Interviewer: The target is a thiosulfate:glutathione sulfurtransferase-like protein from Percomorphaceae.

Target sequence: MMLSSVLARNFCQVSAVLRRTTFESACRTITTSSPKYGDNEVTYLQLKTMLSKHDIQLFDVRNPDEYQAGHISDAVNIPLGKLEESLKLSPEHFEQKFKVKAPGKDDDNIVFQCKSGNRSLKALGIAYQLGFSRARHYKGGYTEWVEKKGK

Starting minibinder sequence: QSESERAMEIMRIISAYLAEKKIDKVVEVIAENFGGFENYPLIMYLMSKDLKKEMEYNGLSIEELLEKVGKKNPKVYKLLKIFLDPD

A model of the two together, with the target as the first chain:
């Protein structure tokens, strides 16, 4: 006896509800904890200050070829496509892979950067979902850094 | 009333149109509404993941979606492409 189309439709409806529930559950956990526009950025001058004080965990989310061609001093390259898996690593594995301590979820000195702010905006979304709620990004990116002769 | 509640409502509408394979209606909803989330990277990330899953489930092309969104609203296209791009 063939499974009825009612049973097949019910499986499709249950699957759709489960997908919807996952998205909406994630949305309902978004309180006011995530930074809003302007609160999630660092300026060129702020970045220079944080670098000079060695009070920064700077992650360059550009492709490795872009990073090798030139990057901000002390930036660690974690290409955007590898960012989620990299931030999920145990602290020990993260340190083995990137040769720096893993960022803590409450750290206020995590900064993402790319060429011009687009990829680093997505990096913020990824990091926030993983609980790095105080992370910011350098919107001006490597383009602004070079233009203002940062070294 | 909150931005996350607004996002959930928008995605319910999109999901209903996707189930009917009405991609032009989906494009219209995205073009009219996603720009309001450019300042909420977590919400944009979650919406983009949900959209990608729903498009894949319904056998619909992300590339076609992006092309059509780009014709209606280039700013929303740029925002959506950032979050949908696999790299």
């Amino acid at each position: 006896m063939m499974l009825s189309s009612v049973l097949a439709r019910n499986f499709c409806q249950v699957s759709a509800v489960l997908r919807r529930t996952t998205f909406e559950s994630a949305c309902r956990t978004i309180t006011t904890s995530s930074p809003k526009y302007g609160d999630n950025e660092v300026t060129y001058l702020q970045l220079k200050t944080m670098l000079s004080k060695h009070d920064i965990q700077l992650f360059d989310v550009r492709n490795p070829d872009e990073y090798q061609a030139g990057h901000i001093s002390d930036a660690v390259n974690i290409p955007l496509g590898k960012l989620e898996e990299s931030l999920k690593l145990s602290p020990e594995h993260f340190e083995q892979k990137f040769k720096v301590k893993a960022p803590g979820k409450d750290d206020d000195n995590i900064v993402f950067q790319c060429k011009s702010g687009n990829r680093s905006l997505k990096a913020l979304g990824i990091a926030y979902q993983l609980g790095f709620s105080r992370a910011r990004h350098y919107k001006g990116g490597y383009t602004e850094w070079v233009e203002k002769k940062g070294k | 009333q909150s931005e996350s509640e607004r996002a959930m409502e928008i995605m319910r509408i999109i999901s209903a149109y996707l189930a009917e394979k009405k991609i032009d209606k989906v494009v219209e909803v995205i073009a009219e509404n996603f720009g309001g989330f450019e300042n909420y990277p977590l919400i944009m990330y979650l919406m983009s993941k949900d959209l990608k899953k729903e498009m894949e489930y319904n056998g619909l092309s992300i590339e076609e979606l992006l092309e059509k969104v780009g014709k209606k609203n280039p700013k929303v296209y740029k925002l959506l492409k950032i979050f949908l791009d696999p790299d």

Designer: All the structures and effects described here come from computational prediction, not from measurement.

Interviewer: Suppose someone swaps in D87V. Is that an upgrade for binding?

Designer: No, the prediction is more of a wash. Asp87, at the binder's tail end, only grazes the target's Leu80 and Gly81. Valine settles against Gly81, but this peripheral contact seems to add little. The starting design remains the running best.

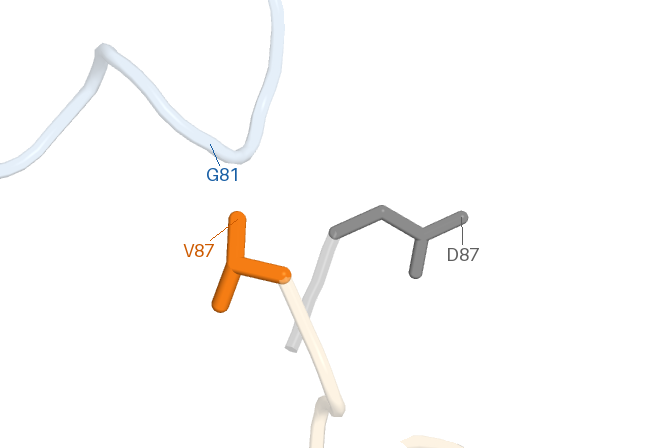
D87V beside the target's Gly81, with the old side chain in gray, the new one in orange and the target in blue. These views use one predicted model apiece and draw its polar contacts as dashes; some don't hold up in repeat predictions, and the text doesn't count them.

Interviewer: Rate Y45S as a modification to binding.

Designer: Harmful, by the prediction. Tyr45, on the binder's third helix, lies across the target's Gly125, Ile126 and Gln129. A glycine leaves room on a helix surface for a flat ring to lie close. Serine hardly reaches even Gln129, so it probably leaves that surface uncovered. Tyrosine stays.

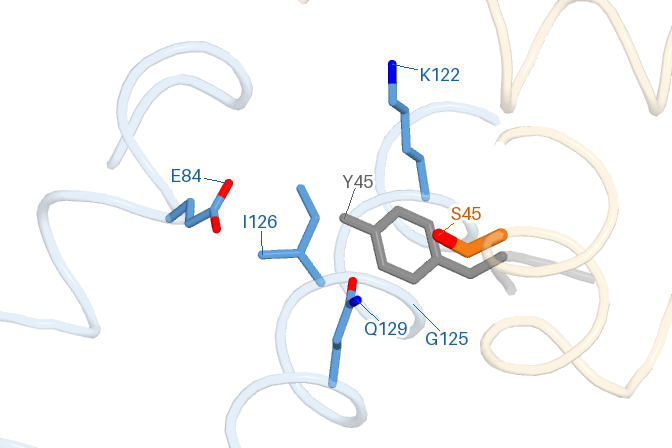
Y45S with the target's Glu84, Lys122, Gly125, Ile126 and Gln129.

Interviewer: Is binding to the target preserved in the M47Y variant?

Designer: Preserved and improved, in the model. Both methionine and tyrosine at this third-helix position rest against the target's Phe23, but a rigid aromatic ring may suit that partner better than a flexible chain. The gain comes even though the binder's Lys52 now sits near the like-charged target Lys122. This variant becomes the running best.

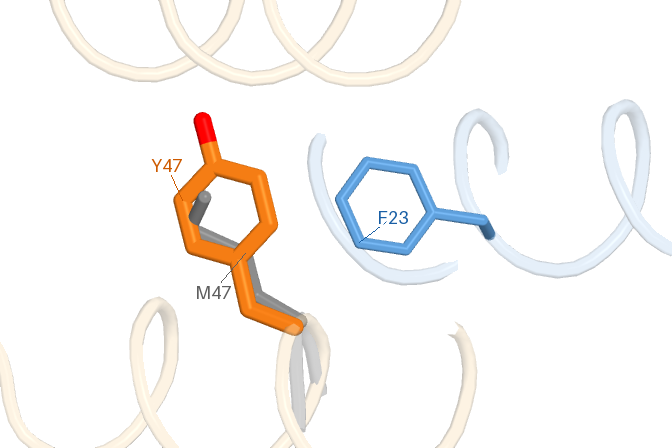
M47Y next to the target's Phe23.

Interviewer: How does D50E change the binder's engagement with the target?

Designer: It is predicted to strengthen engagement. Asp50, a turn further along that helix, touches the target's Phe23. Glutamate keeps that contact and reaches the target's Arg19, which the binder's Glu54 now also leans on. The extra carbon probably helps an acidic side chain extend into this arginine-rich patch. D50E joins M47Y in the running best.

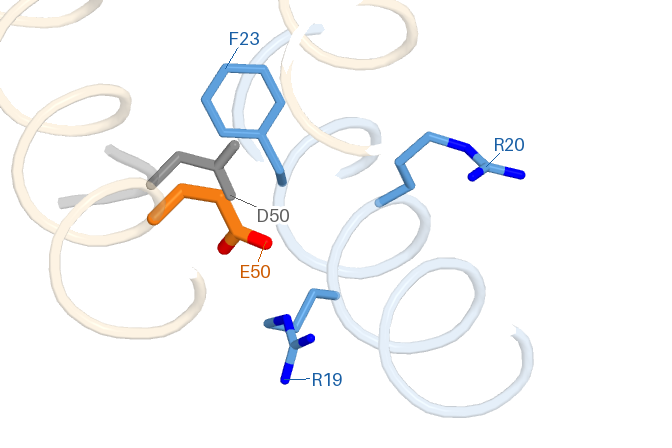
D50E with the target's Arg19, Arg20 and Phe23.

Interviewer: Would swapping in L42F be an upgrade?

Designer: No, a large predicted downgrade. Leu42, early in the binder's third helix, nestles among the target's Ile30, Tyr128 and Gln129. Phenylalanine keeps Ile30 and Tyr128 but loses Gln129. Both side chains are hydrophobic, so the likely trouble is shape, with the broad ring fitting poorly where branched leucine sits well. Leucine stays.

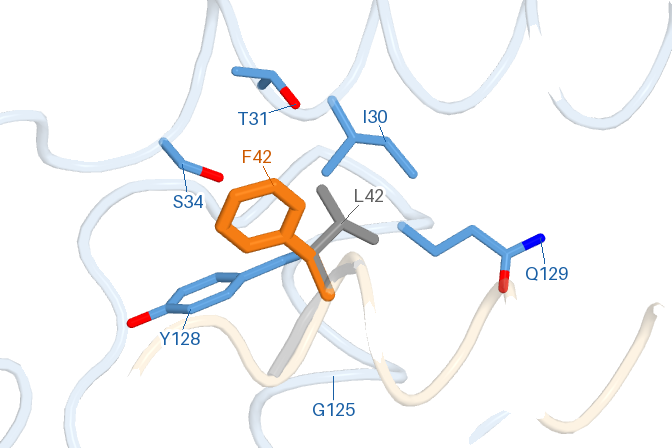
L42F amid target residues including Ile30, Tyr128 and Gln129.

Interviewer: How do you rate Y47S?

Designer: Most likely harmful to predicted binding. Serine all but lets go of the target's Phe23. The binder's Ile43 also comes away from target Ile30, and its Tyr45 loses a hydrogen bond to target Glu84. New hydrogen bonds to the target's Arg19 and Arg20 don't make up for it. Position 47 appears to need bulk against Phe23, and the running best keeps tyrosine.

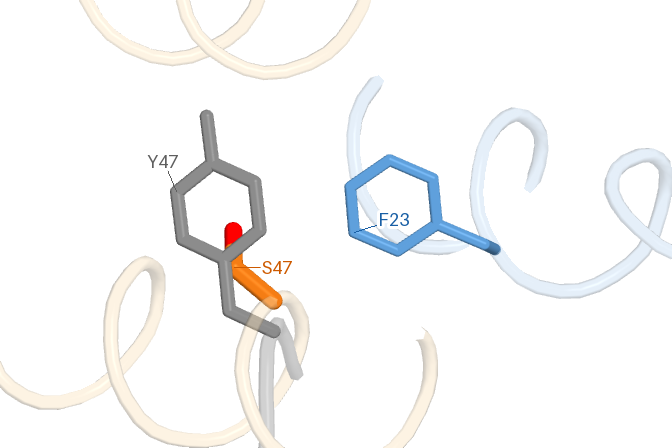
Y47S next to the target's Phe23.

Interviewer: Does binding hold up in the Y40K variant?

Designer: It holds up and improves, according to the prediction. Position 40 is in the loop before the binder's third helix, and neither tyrosine nor lysine has a lasting contact with the target. Elsewhere, the binder's Glu50 picks up target Arg20 while its Glu54 leaves target Arg19. These contacts don't really explain the gain. Y40K is carried forward with M47Y and D50E.

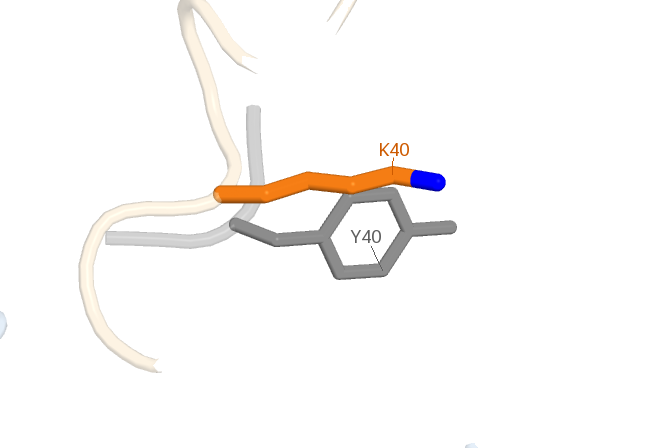
Y40K, with no target residue near enough to be drawn.

Interviewer: What does E38D do to engagement?

Designer: It weakens the modelled engagement. Glu38, in that same binder loop, just brushes the target's Leu121. With aspartate, its backbone instead hydrogen bonds to the backbone of target Tyr37, and the binder's Asn39 bonds to target Ser34. The binder's Ser4 trades packing on target Cys27 for a bond to its backbone. The cause of the drop is unclear, but added hydrogen bonds evidently don't guarantee a gain. Glutamate stays.

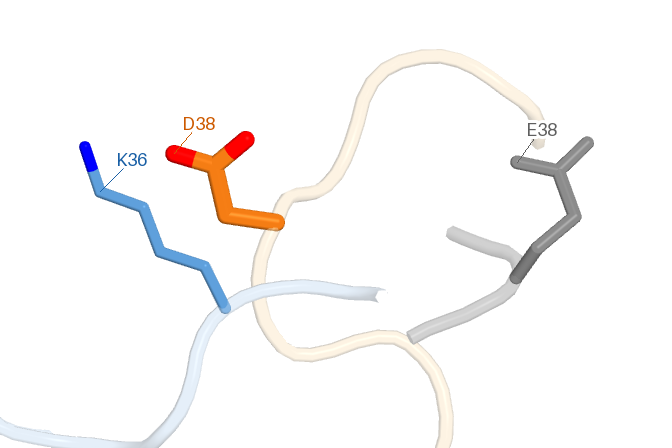
E38D near the target's Lys36, with the old binder laid onto the new pose.

Interviewer: Suppose someone puts in L42A. Is that an upgrade?

Designer: No, a predicted downgrade. Alanine still touches the target's Ile30 and Tyr128 but, like phenylalanine, loses Gln129. The binder's Lys49 also gives up its hydrogen bond to Gln129 and forms a salt bridge with target Glu84. With both a larger and a smaller residue doing worse, this site seems to call for leucine's size and shape, so it stays.

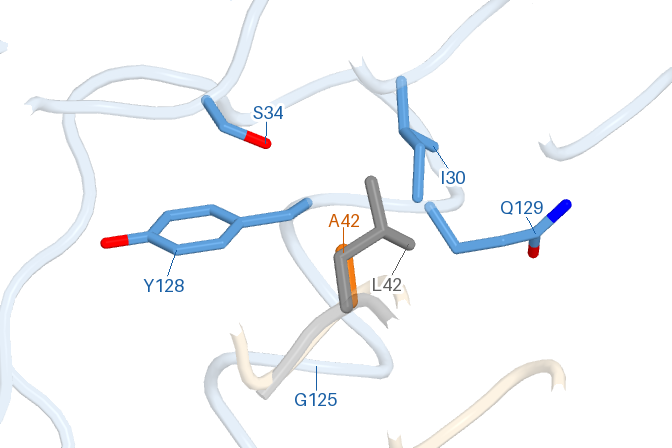
L42A amid target residues including Ile30, Tyr128 and Gln129.

Interviewer: Rate Y57W for its effect on binding.

Designer: Neutral, by the prediction. Tyr57, at the far end of the binder's third helix, lies against the target's Arg19, and tryptophan does the same. Aromatic faces pair well with arginine, and either ring seems sufficient. The binder's Glu50 slips off target Arg20 at no evident cost. The running best is unchanged.

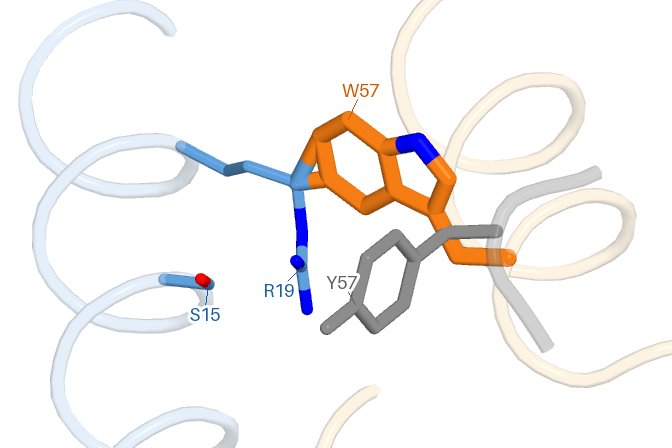
Y57W with the target's Ser15 and Arg19.

Interviewer: Is binding preserved with Y45L?

Designer: No, predicted binding falls sharply. In the running best, Tyr45 covers the target's Lys122, Gly125, Ile126 and Gln129 and hydrogen bonds to its Glu84. With leucine, the binder can't be placed reliably, so there are no new contacts to interpret. Serine offers a hydroxyl and leucine a nonpolar body, yet both do worse, which suggests that tyrosine's ring and reach matter. It stays.

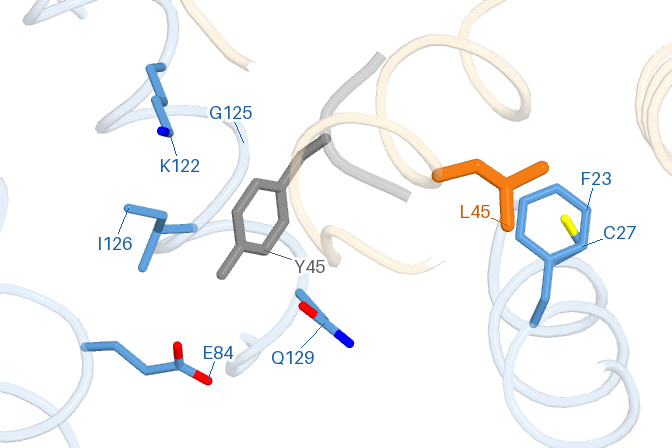
Y45L laid onto the earlier design's pose, with target residues including Glu84, Lys122, Gly125, Ile126 and Gln129.

Interviewer: How does L46T affect engagement with the target?

Designer: It is expected to weaken it. Leu46, on the binder's third helix, sits centrally against the target's Phe23, Ala26, Cys27, Ile30 and Gln129. Threonine holds on to Ile30 alone. Being shorter, more polar and less suited to a helix, it probably underfills this largely hydrophobic site. The running best keeps leucine.

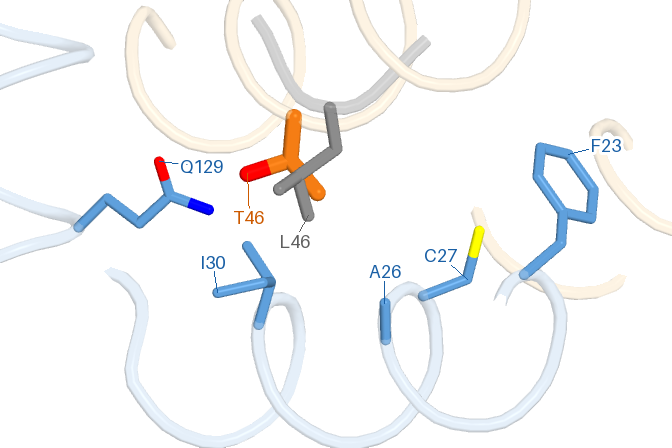
L46T with the target's Phe23, Ala26, Cys27, Ile30 and Gln129.

Interviewer: Would P41G be an upgrade for binding?

Designer: No, it is a major downgrade in the model. Pro41, at the start of the binder's third helix, presses against the target's Leu121, Leu124 and Tyr128. With glycine the binder shifts, position 41 merely skims target Phe23 and Cys27, and the neighboring Leu42 loses its hold on target Ile30, Tyr128 and Gln129. Proline plausibly provides both a nonpolar surface and a rigid helix start. It stays.

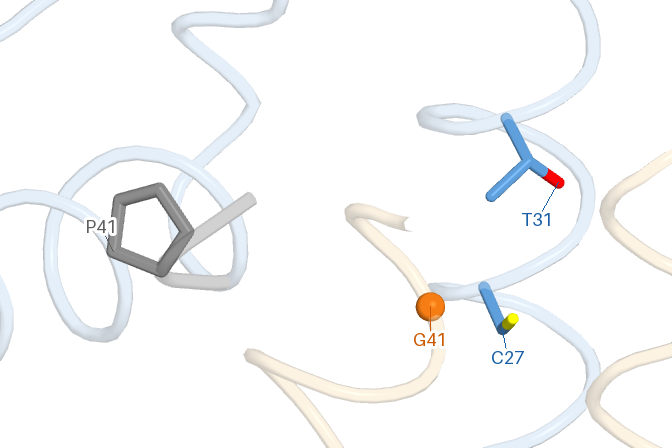
P41G near the target's Cys27 and Thr31, with the old binder laid onto the new pose.

Interviewer: What is your rating for P74T?

Designer: Most likely neutral for predicted binding. Position 74, in the binder's fifth helix, makes no persistent target contact as either proline or threonine, which fits the lack of effect. The binder's Glu50 again leaves target Arg20, so that contact looks dispensable. The mutation isn't carried forward.

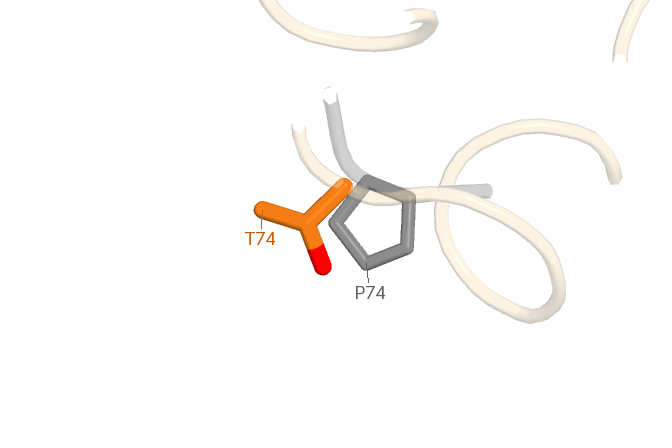
P74T, with no target residue close enough to be drawn.

Interviewer: Does the M8H variant preserve binding?

Designer: No, predicted binding is reduced. Met8, on the binder's first helix, stretches along the target's Glu24, Cys27 and Arg28. Histidine touches Cys27 and hydrogen bonds to its backbone but loses the others, and the binder's Leu46 comes off target Phe23 and Cys27. The stiffer ring may disturb that central packing. Methionine stays.

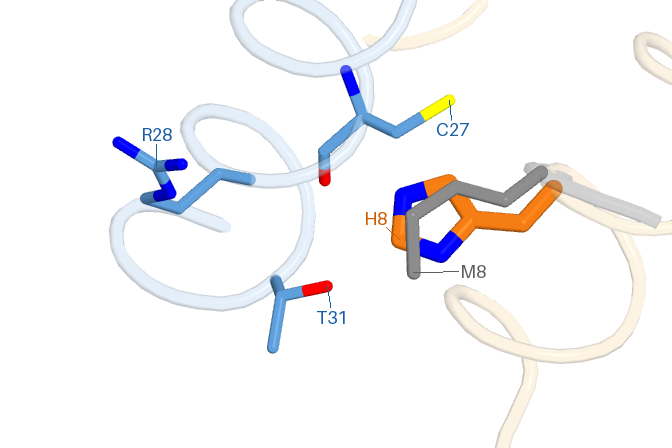
M8H with the target's Cys27, Arg28 and Thr31, the old binder laid onto the new pose.

Interviewer: How does I82M change engagement?

Designer: It greatly weakens the computed engagement. Ile82, in the binder's fifth helix, rests on the target's Asn118. Methionine keeps that contact and adds target Leu121, so the contacts don't account for the drop. Compact, branched isoleucine may support the binder's own packing, though that is a guess. It stays.

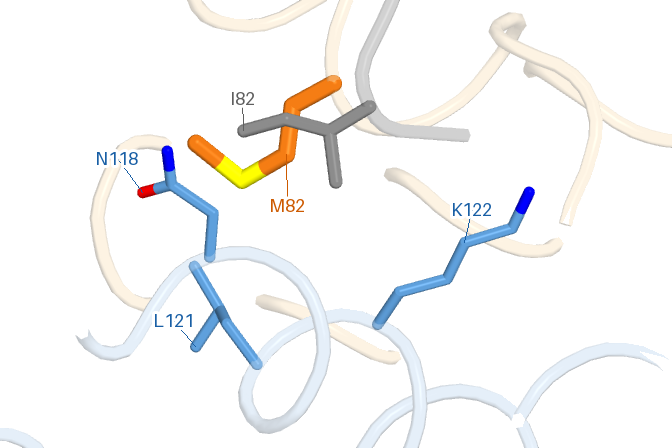
I82M with the target's Asn118, Leu121 and Lys122.

Interviewer: Suppose someone swaps in M8E. Does that upgrade binding?

Designer: No, it is predicted to be about even. Glutamate loses the target's Arg28 but still lies along Glu24 and Cys27, despite sharing Glu24's charge. Unlike histidine, it leaves the packing of the binder's Leu46 intact. An unbranched, flexible chain may matter more here than charge. The running best keeps methionine.

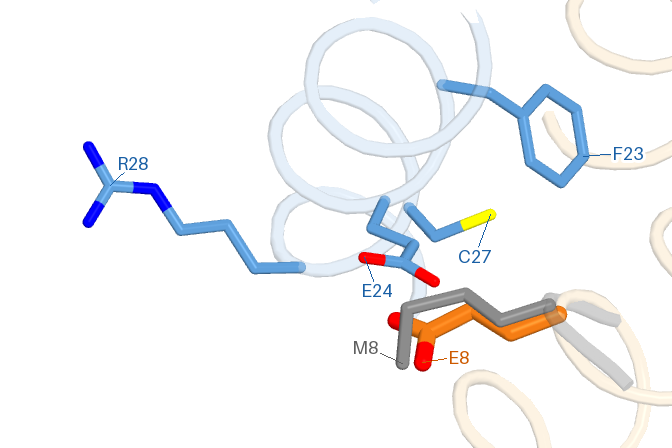
M8E with the target's Phe23, Glu24, Cys27 and Arg28.

Interviewer: Rate F83Y as a modification.

Designer: Neutral, going by the prediction. Phe83, in the binder's fifth helix, contacts the target's Leu121 and Lys122, with a backbone hydrogen bond to Lys122. Tyrosine gives up Leu121 but keeps the bond and the packing on Lys122, which is apparently enough. Phenylalanine remains.

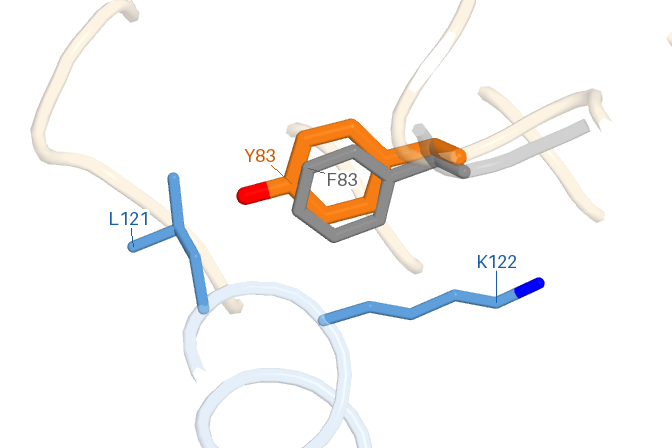
F83Y with the target's Leu121 and Lys122.

Interviewer: Is binding preserved in the S4A variant?

Designer: Yes, essentially preserved in the model. Ser4, near the start of the binder's first helix, sits against the target's Cys27, and alanine does likewise. The hydroxyl seems unnecessary, and the running best doesn't change.

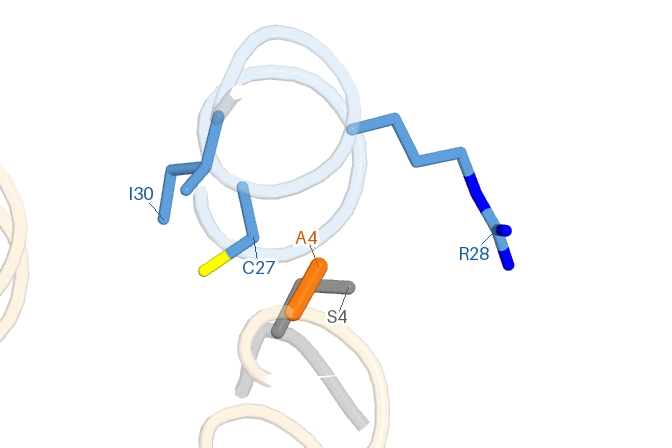
S4A with the target's Cys27, Arg28 and Ile30.

Interviewer: Which design comes out best overall?

Designer: The one carrying Y40K+M47Y+D50E. Its predicted binding is far better than the starting design's, and its interface is modelled with confidence.

Its sequence is: QSESERAMEIMRIISAYLAEKKIDKVVEVIAENFGGFENKPLIMYLYSKELKKEMEYNGLSIEELLEKVGKKNPKVYKLLKIFLDPD

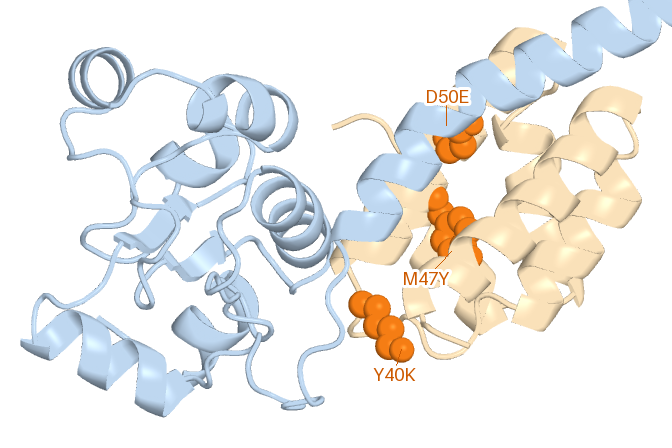
The whole final complex, with the target in pale blue, the binder in pale orange and the side chains changed by Y40K+M47Y+D50E as orange spheres.

Interviewer: What does this target want from a binder?

Designer: The predictions favor a closely fitted third helix spanning two target helices. On one side, the binder's Pro41 meets target Leu121, Leu124 and Tyr128, and its Tyr45 lies over target Gly125 and bonds to Glu84. Leucines at 42 and 46 bridge target Ile30 and Gln129. On the other side, tyrosine is favored at 47 against target Phe23, and glutamate over aspartate at 50, by the target's arginines. Isoleucine at 82 and lysine at 40 are also preferred, for reasons the contacts leave open.

The edges are more forgiving. The binder's position 4 accepts either small residue tried, 8 accepts methionine or glutamate, and 57 and 83 accept another aromatic ring. The predictions argue against shrinking the side chains at 41, 42, 45, 46 or 47, putting phenylalanine at 42 or histidine at 8, and shortening Glu38. They also caution against treating hydrophobic residues as interchangeable, or taking an extra contact or hydrogen bond as proof of a better fit.